Side-chain replacements in a minibinder against a ParE-like toxin domain

The surface that the binder covers on its target, a ParE-like toxin domain-containing protein from Verrucomicrobiota, is built from strands and neighbouring helices. It presents a patch of aromatic rings and valines, along with several arginines and other polar side chains. The binder is a helical minibinder of 81 residues.

Target sequence: MTCCVKWRTTLKRDAFDRRFWHDFNRLPAYVQCLAREKFQLWLRDPFHPSMQFKPLVGNVWSVRIGDHYRAVAQKHGDLVVWFWIGTHEDYNNFVRQLR

Starting binder sequence: SGENEALYEELKAMFEEAKEEFLSYFPEMDDVEGIILVVIIQMLLSKAEHAPEEEKPEILEEARAEIEELREFLARVEAAQ

This is the structural model for those sequences.
Amino acid sequence: MTCCVKWRTTLKRDAFDRRFWHDFNRLPAYVQCLAREKFQLWLRDPFHPSMQFKPLVGNVWSVRIGDHYRAVAQKHGDLVVWFWIGTHEDYNNFVRQLR
Amino acid sequence: SGENEALYEELKAMFEEAKEEFLSYFPEMDDVEGIILVVIIQMLLSKAEHAPEEEKPEILEEARAEIEELREFLARVEAAQ
């Protein structure tokens, strides 16, 4: 399966933690492609209704990557630091422990 | 296994202690480096808890490494006080 969406080399308001790349590189290729498409939409229109950028705890936020994956970031002023991507199951298990 | 459960409980206890120290410095959870470590460790421990027994050791070792990074971060914060 060939991903048609090219990853941008510079994200002017976004940064990616090494742990994000570690998890991202272990995902199936089709999920990597979905993530690239989602982040390109994010760059074009961060207020797009389909982004579903939601607060979790403190300054930590999440976004959906298709139906079965999530990405998590910290919002620090105008900078967004993406540090985790994984299955919605791992995400949900973490969220339940916030209570 | 008993070994996995014991390691999990040990790491969870070490993490909870480090998390409490983190919150004493950053009660509003607003430090970029520290909050990333706290959340990542929580996600790794949650993942380990729900993983098949054969996968647990690798996940727990990853959590141990991140807990050590959190401890090193806290030592730097303390030194800067």
């Amino acid at each position: 399966m060939t991903c048609c969406v090219k990853w941008r080399t510079t994200l002017k308001r976004d940064a990616f933690d090494r742990r994000f790349w570690h998890d991202f590189n272990r995902l199936p290729a089709y999920v990597q492609c979905l993530a690239r498409e989602k982040f390109q939409l994010w760059l074009r229109d961060p207020f797009h209704p389909s982004m579903q950028f939601k607060p979790l705890v403190g300054n930590v936020w999440s976004v959906r990557i298709g139906d079965h994956y999530r990405a998590v970031a910290q919002k620090h002023g105008d900078l967004v630091v993406w540090f985790w991507i994984g299955t919605h199951e791992d995400y949900n298990n973490f969220v339940r422990q916030l209570r | 296994s008993g070994e996995n459960e014991a390691l999990y409980e040990e790491l969870k206890a070490m993490f909870e202690e480090a998390k409490e120290e983190f919150l004493s410095y950053f009660p509003e959870m607003d430090d970029v480096e520290g909050i990333i470590l706290v959340v990542i460790i929580q996600m790794l421990l949650s993942k380990a808890e729900h993983a098949p027994e054969e996968e647990k050791p690798e996940i727990l070792e990853e959590a141990r490494a991140e807990i050590e990074e959190l401890r090193e971060f806290l030592a730097r914060v303390e030194a800067a006080q």

In the starting model, the binder's second helix lies against target Phe83, Trp84 and Phe94. The loop before it reaches target Val57, Gln74 and His76, while glutamates on the third helix pair with target Arg18, Arg19 and Arg26. All structures and effects on binding here are a prediction model's estimates, presumably reasonable but never measured. Each candidate is made from and compared with the reference, the best design up to that point.

1. His50Ser + Glu69Trp alters two binder helices. His50 rests against target Asn93, and Glu69 forms salt bridges with target Arg18 and Arg19. The predicted verdict on this variant is strongly destabilizing for binding, and the starting design remains the reference. The model cannot place the candidate reliably, so its new contacts are unknown. Losing a negative charge beside two arginines is a plausible cost, but it cannot be separated from the loss of the histidine.

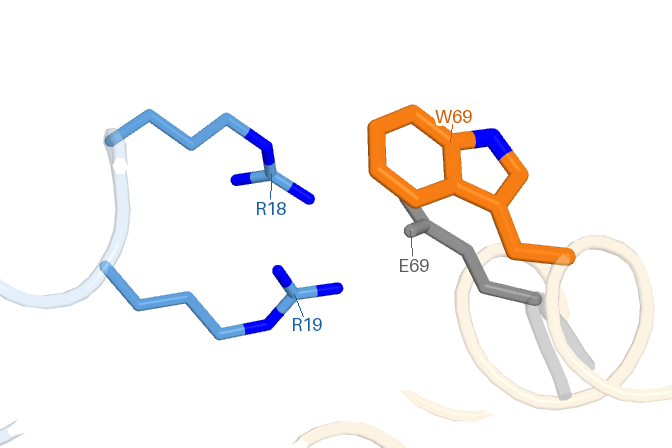
Glu69Trp beside target Arg18 and Arg19, with the old side chain in gray, the new one in orange and the target's residues in blue. The close-ups each come from a single predicted structure, whose polar contacts are dashed; the text counts only contacts that most of the models share.

2. Ile36Thr changes a second-helix residue that leans on target Phe83. The model judges the replacement highly detrimental, and it is dropped. No trustworthy arrangement of the complex emerges. Threonine keeps the branched shape of isoleucine but is smaller and carries a hydroxyl, which probably makes it a poorer partner for an aromatic ring.

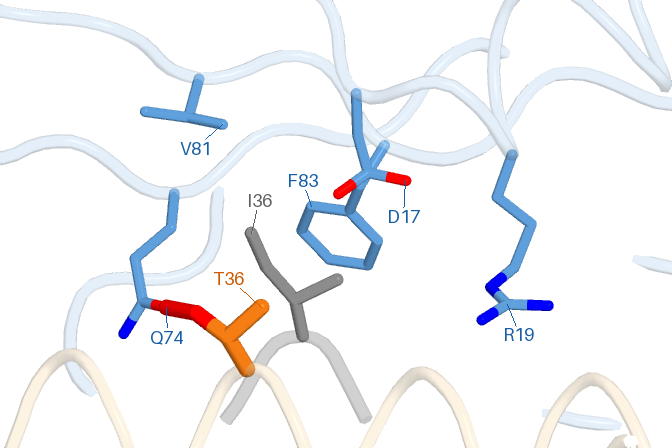
Ile36Thr among target Arg19, Gln74, Val81 and Phe83.

3. Met43Trp + Glu58Trp introduces two large rings. Met43, on the second helix, contacts target Trp84 and Phe94, while Glu58, on the third, pairs with target Arg26. For this candidate, the model expects binding to fall sharply, so the reference stands. The binder's position becomes uncertain. A rigid indole may not fit where flexible methionine does, although the missing charge at position 58 could also contribute.

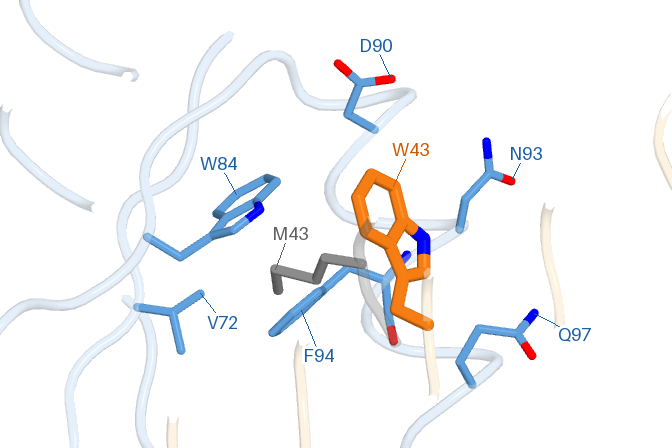
Met43Trp with target Val72, Trp84, Phe94 and their neighbours.

4. Val32Asn lies in the binder's loop, where valine touches target Gln74 and His76. In the computational screen, it is predicted to weaken binding and is not kept. The complex is too uncertain to show what the asparagine does. Polar target residues also offer flat surfaces for packing, and valine may use these better than an amide that needs well-aligned hydrogen bonds.

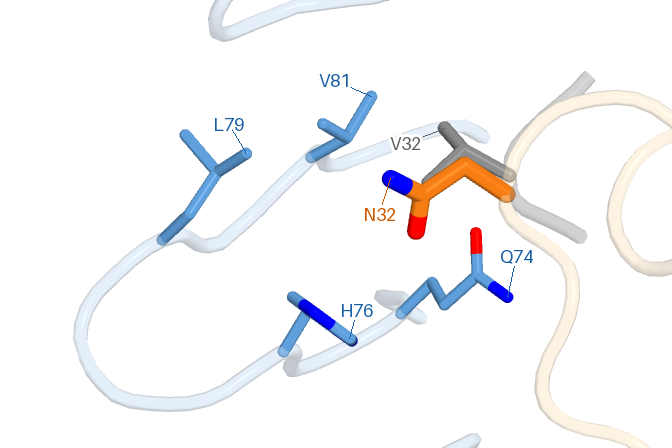
Val32Asn near target Gln74, His76, Leu79 and Val81.

5. Lys47Glu reverses a charge on the second helix, where the lysine lies against target Asp90. The change is computed to be strongly destabilizing for binding, leaving the reference as it is. There is no dependable geometry to inspect, but repulsion between the new glutamate and the target's aspartate is a reasonable inference.

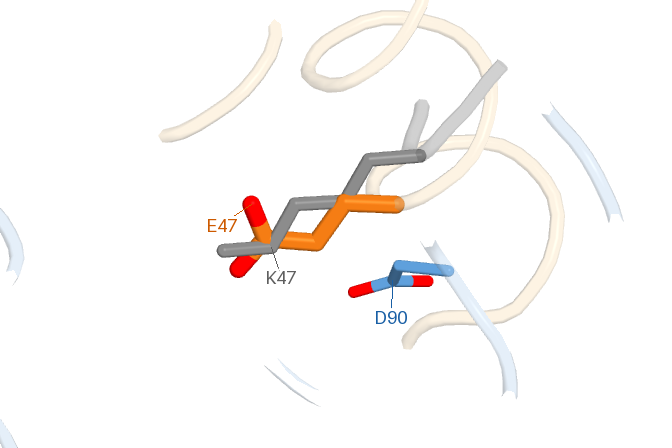
Lys47Glu next to target Asp90.

6. Glu58Arg + Glu62Trp replaces two third-helix glutamates, each of which forms a salt bridge with target Arg26. The modelled verdict is detrimental, and neither replacement is carried forward. The model does not settle on a binding mode. The target's arginine loses both acidic partners and may now face a positive charge, a likely penalty that cannot be divided between the two replacements.

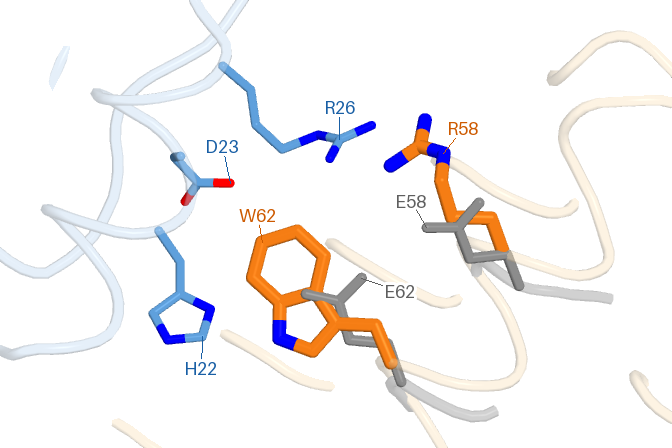
Glu58Arg + Glu62Trp with target His22, Asp23 and Arg26.

7. Asp31Lys reverses the charge of a loop residue that only grazes target Gln74. The model expects binding to drop steeply, and the reference is unchanged. The candidate has no reliable placement, and so slight an original contact does not explain the result. The aspartate might help shape the loop or suit the positive charge of this target surface.

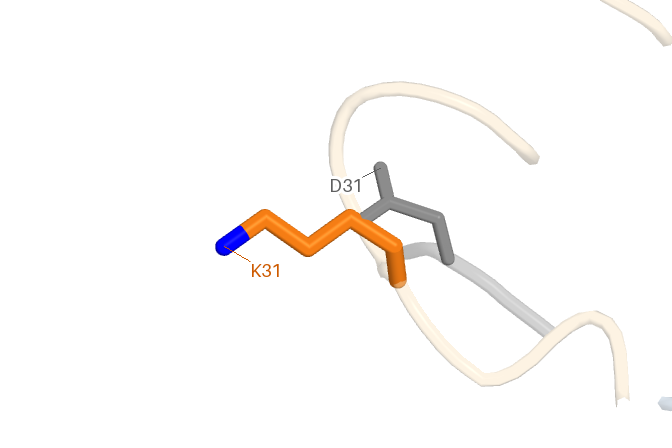
Asp31Lys, with no target residue close enough to be drawn.

8. Met29Leu + Ile36Met exchanges hydrophobic side chains for others of similar size. Met29, in the loop, touches target Val57, and Ile36 meets target Phe83. The screen predicts weaker binding, so the pair is set aside. The new contacts cannot be read with confidence. Since both positions stay nonpolar, shape probably matters at one or both.

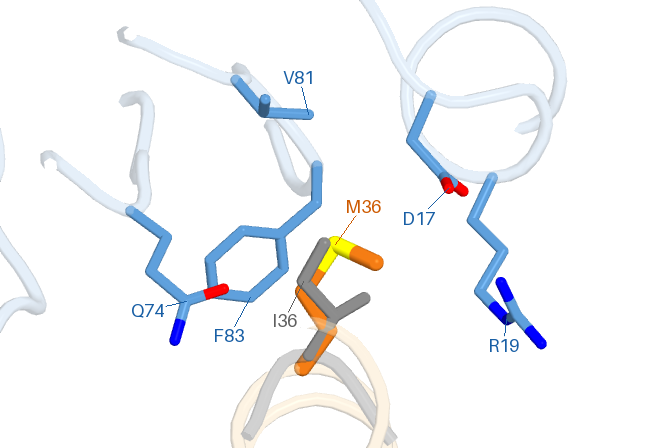
Ile36Met surrounded by target Arg19, Gln74, Val81 and Phe83.

9. Ile40Leu + Glu49Thr modifies the second helix. Ile40 nestles among target Arg19, Phe83 and Trp84, whereas Glu49 makes marginal contact with target Gln97. This variant is predicted to be destabilizing for binding and is not retained. Its position on the target is unresolved. Leucine's different branching may spoil a close fit, or threonine, a modest helix former, may unsettle the helix.

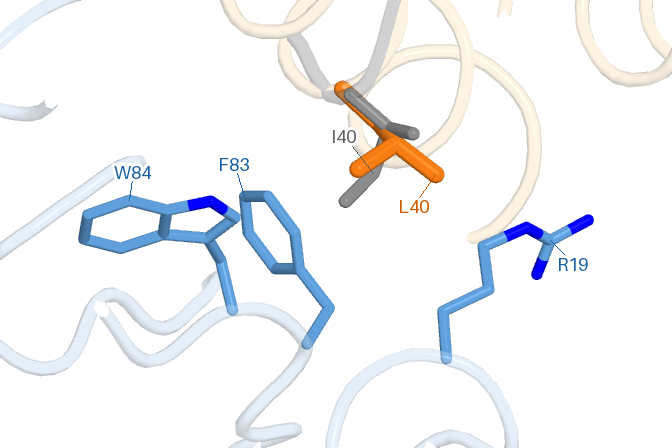
Ile40Leu with target Arg19, Phe83 and Trp84.

10. Ile35Thr + Gln42Met also modifies the second helix, where Ile35 contacts target Gln74 and Gln42 contacts target Phe94. The model judges the pair highly beneficial, and this candidate becomes the reference. Both new side chains keep the same partners. The likely gain is better-matched chemistry, with polar threonine beside a glutamine and nonpolar methionine against an aromatic ring, though neither can be credited alone.

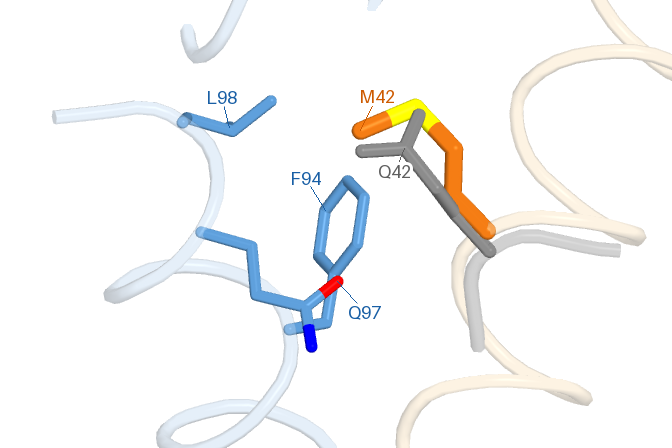
Gln42Met beside target Phe94, Gln97 and Leu98.

11. Glu28Leu + Thr35Ile changes a loop residue that brushes target Gly58 and restores isoleucine where Thr35 meets target Gln74. Binding is expected to fall a long way, so the reference keeps Glu28 and Thr35. Leu28 finds no consistent partner, Ile35 still touches target Gln74, and binder Glu62 gains a salt bridge to target Arg26. These contacts do not account for the loss. It could reflect a preference for threonine at 35, the cost of trading an acid for leucine at 28, or both.

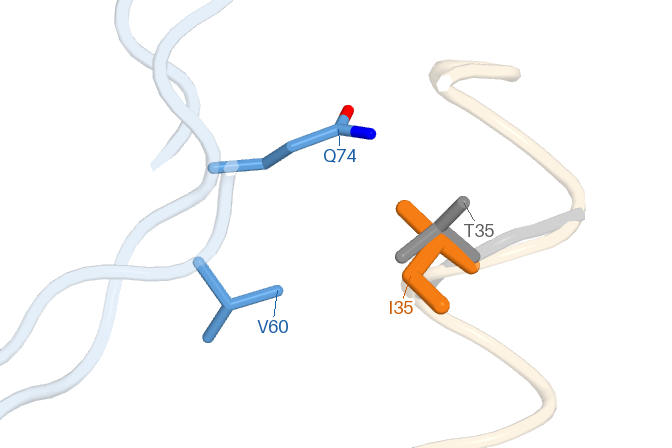
Thr35Ile near target Val60 and Gln74.

12. Val39Leu + Glu49Lys enlarges a second-helix valine that rests on target Phe83 and Phe94, and reverses a charge lightly touching target Gln97. In the screen, the pair is predicted to weaken binding greatly and is discarded. Leu39 keeps the contact with Phe83 but loses Phe94, and Lys49 remains peripheral. Binder Lys47 gains contact with target Asp90, while binder Asp31 loses a backbone hydrogen bond to target Gln74. The longer leucine may shift the helix, although the charge reversal could share the blame.

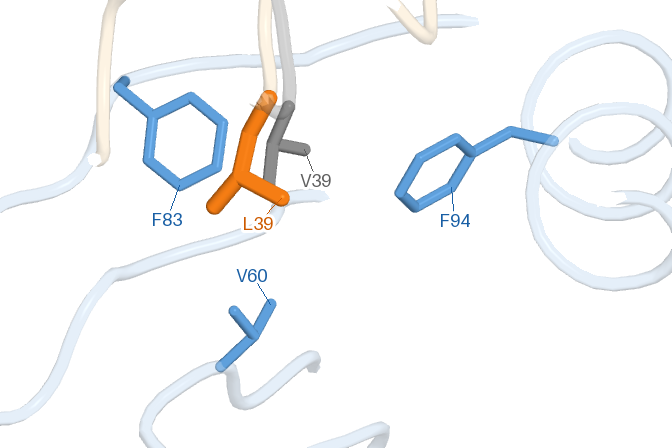
Val39Leu with target Val60, Phe83 and Phe94.

13. Met43Val shortens the second-helix side chain that lies against target Trp84 and Phe94. The computed verdict is strongly destabilizing for binding, and methionine stays. Valine still touches both rings, binder Ser46 gains a hydrogen bond to the backbone of target Asn93, and binder Lys47 meets target Asp90. More contacts evidently need not mean a better prediction. Valine probably fills this space less completely, and it is also less favorable in a helix.

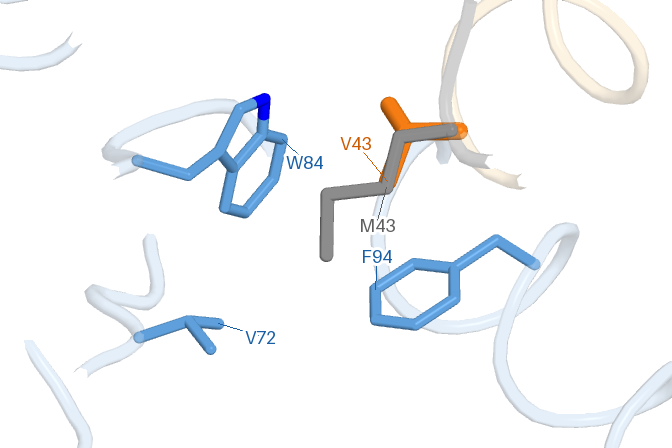
Met43Val among target Val72, Trp84 and Phe94.

14. Ile36Ala + Ser46Glu shrinks one second-helix residue and enlarges another. In the reference, Ile36 contacts target Val81 and Phe83, while Ser46 skims target Asn93, Phe94 and Gln97. The model rates this candidate highly detrimental, and the reference holds. No convincing bound arrangement is found. Alanine probably leaves a gap in the hydrophobic packing, and glutamate may add crowding or an awkwardly placed charge.

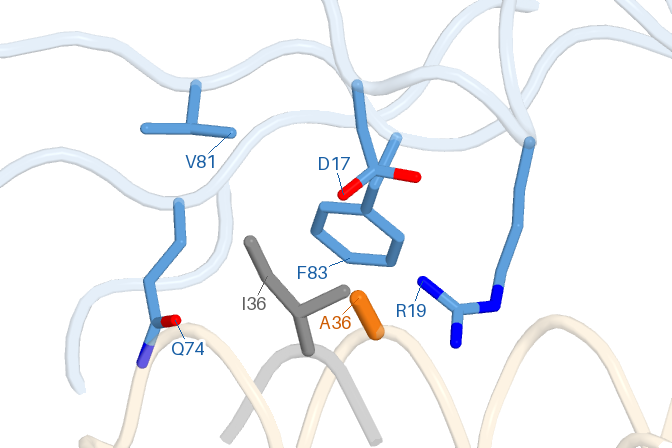
Ile36Ala with target Arg19, Gln74, Val81 and Phe83.

15. Leu37Pro replaces a second-helix residue that makes only glancing contact with target Arg19. The model expects binding to rise, and the candidate becomes the reference. Proline touches Arg19 just as lightly, but contacts nearby rearrange. Binder Asp30 trades a backbone hydrogen bond to target His76 for one to target Asn59, against which it also rests. Binder Val32 gains a backbone hydrogen bond to target Gln74, while both it and Thr35 give up their packing there. Proline often disrupts helices, but this early in one it may steer the preceding loop into a better position.

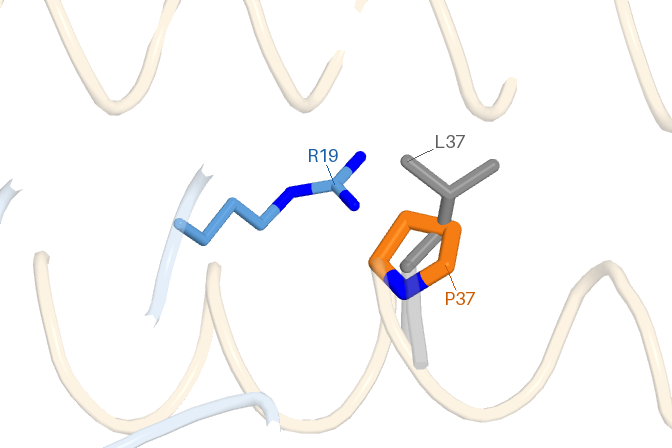
Leu37Pro next to target Arg19.

16. Val39Phe puts an aromatic ring where the binder's valine meets target Phe83 and Phe94. The screen predicts much weaker binding, and valine is retained. Phenylalanine keeps both partners and also reaches target Val57 and Val60, and binder Thr35 regains contact with target Gln74. In the binder's loop, however, Met29 leaves target Val57, Asp30 no longer rests on target Asn59, and Val32 loses its backbone hydrogen bond to target Gln74. The ring appears to win its contacts by displacing the loop.

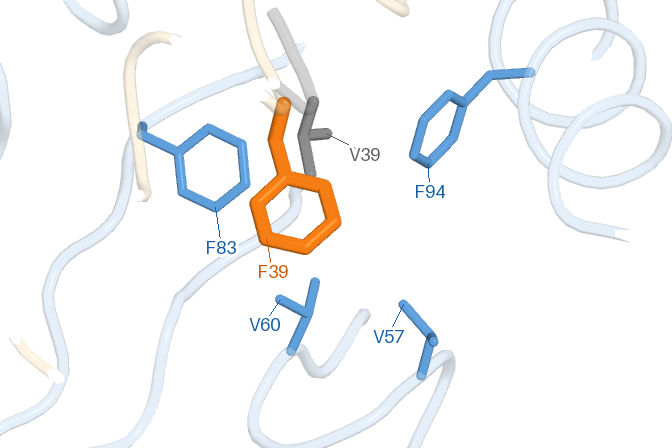
Val39Phe among target Val57, Val60, Phe83 and Phe94.

The best design of the series is candidate 15, which carries Ile35Thr + Leu37Pro + Gln42Met. It is predicted to bind far better than the starting design, and its interface is modelled with confidence.

Final binder sequence: SGENEALYEELKAMFEEAKEEFLSYFPEMDDVEGTIPVVIIMMLLSKAEHAPEEEKPEILEEARAEIEELREFLARVEAAQ

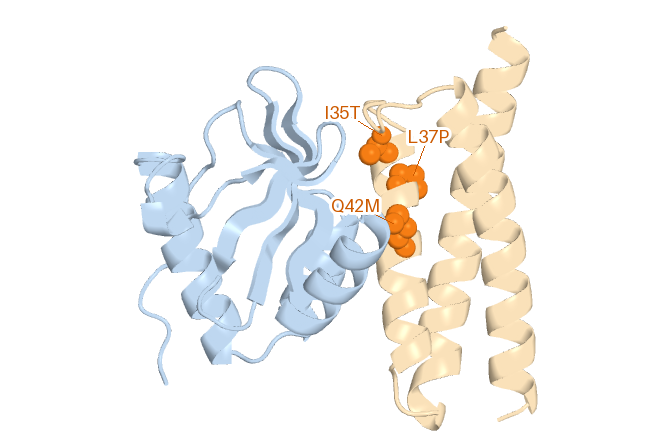
The whole final complex, with the target in pale blue, the binder in pale orange and the side chains of Ile35Thr + Leu37Pro + Gln42Met as orange spheres.

Against this target, the predictions favor a closely fitted hydrophobic helix face over target Phe83, Trp84 and Phe94. The binder supplies it with isoleucines at 36 and 40, a compact valine at 39 and flexible methionines at 42 and 43. Candidates with more bulk at 39, or with any tested replacement at 36, 40 or 43, fare worse, though many carry a second change.

In the binder's loop, the predictions favor Met29 against target Val57, valine at 32, and backbone hydrogen bonds from residues 30 to 32 to target Asn59 and Gln74, with Thr35 and Pro37 following in the helix. On the third helix, they favor keeping glutamates at 62, 66 and 69 opposite target Arg26, Arg18 and Arg19. The changes to avoid, as far as these predictions go, are charge reversals at binder positions 31 and 47, removal of the acids facing those arginines, and added bulk that costs the loop its contacts.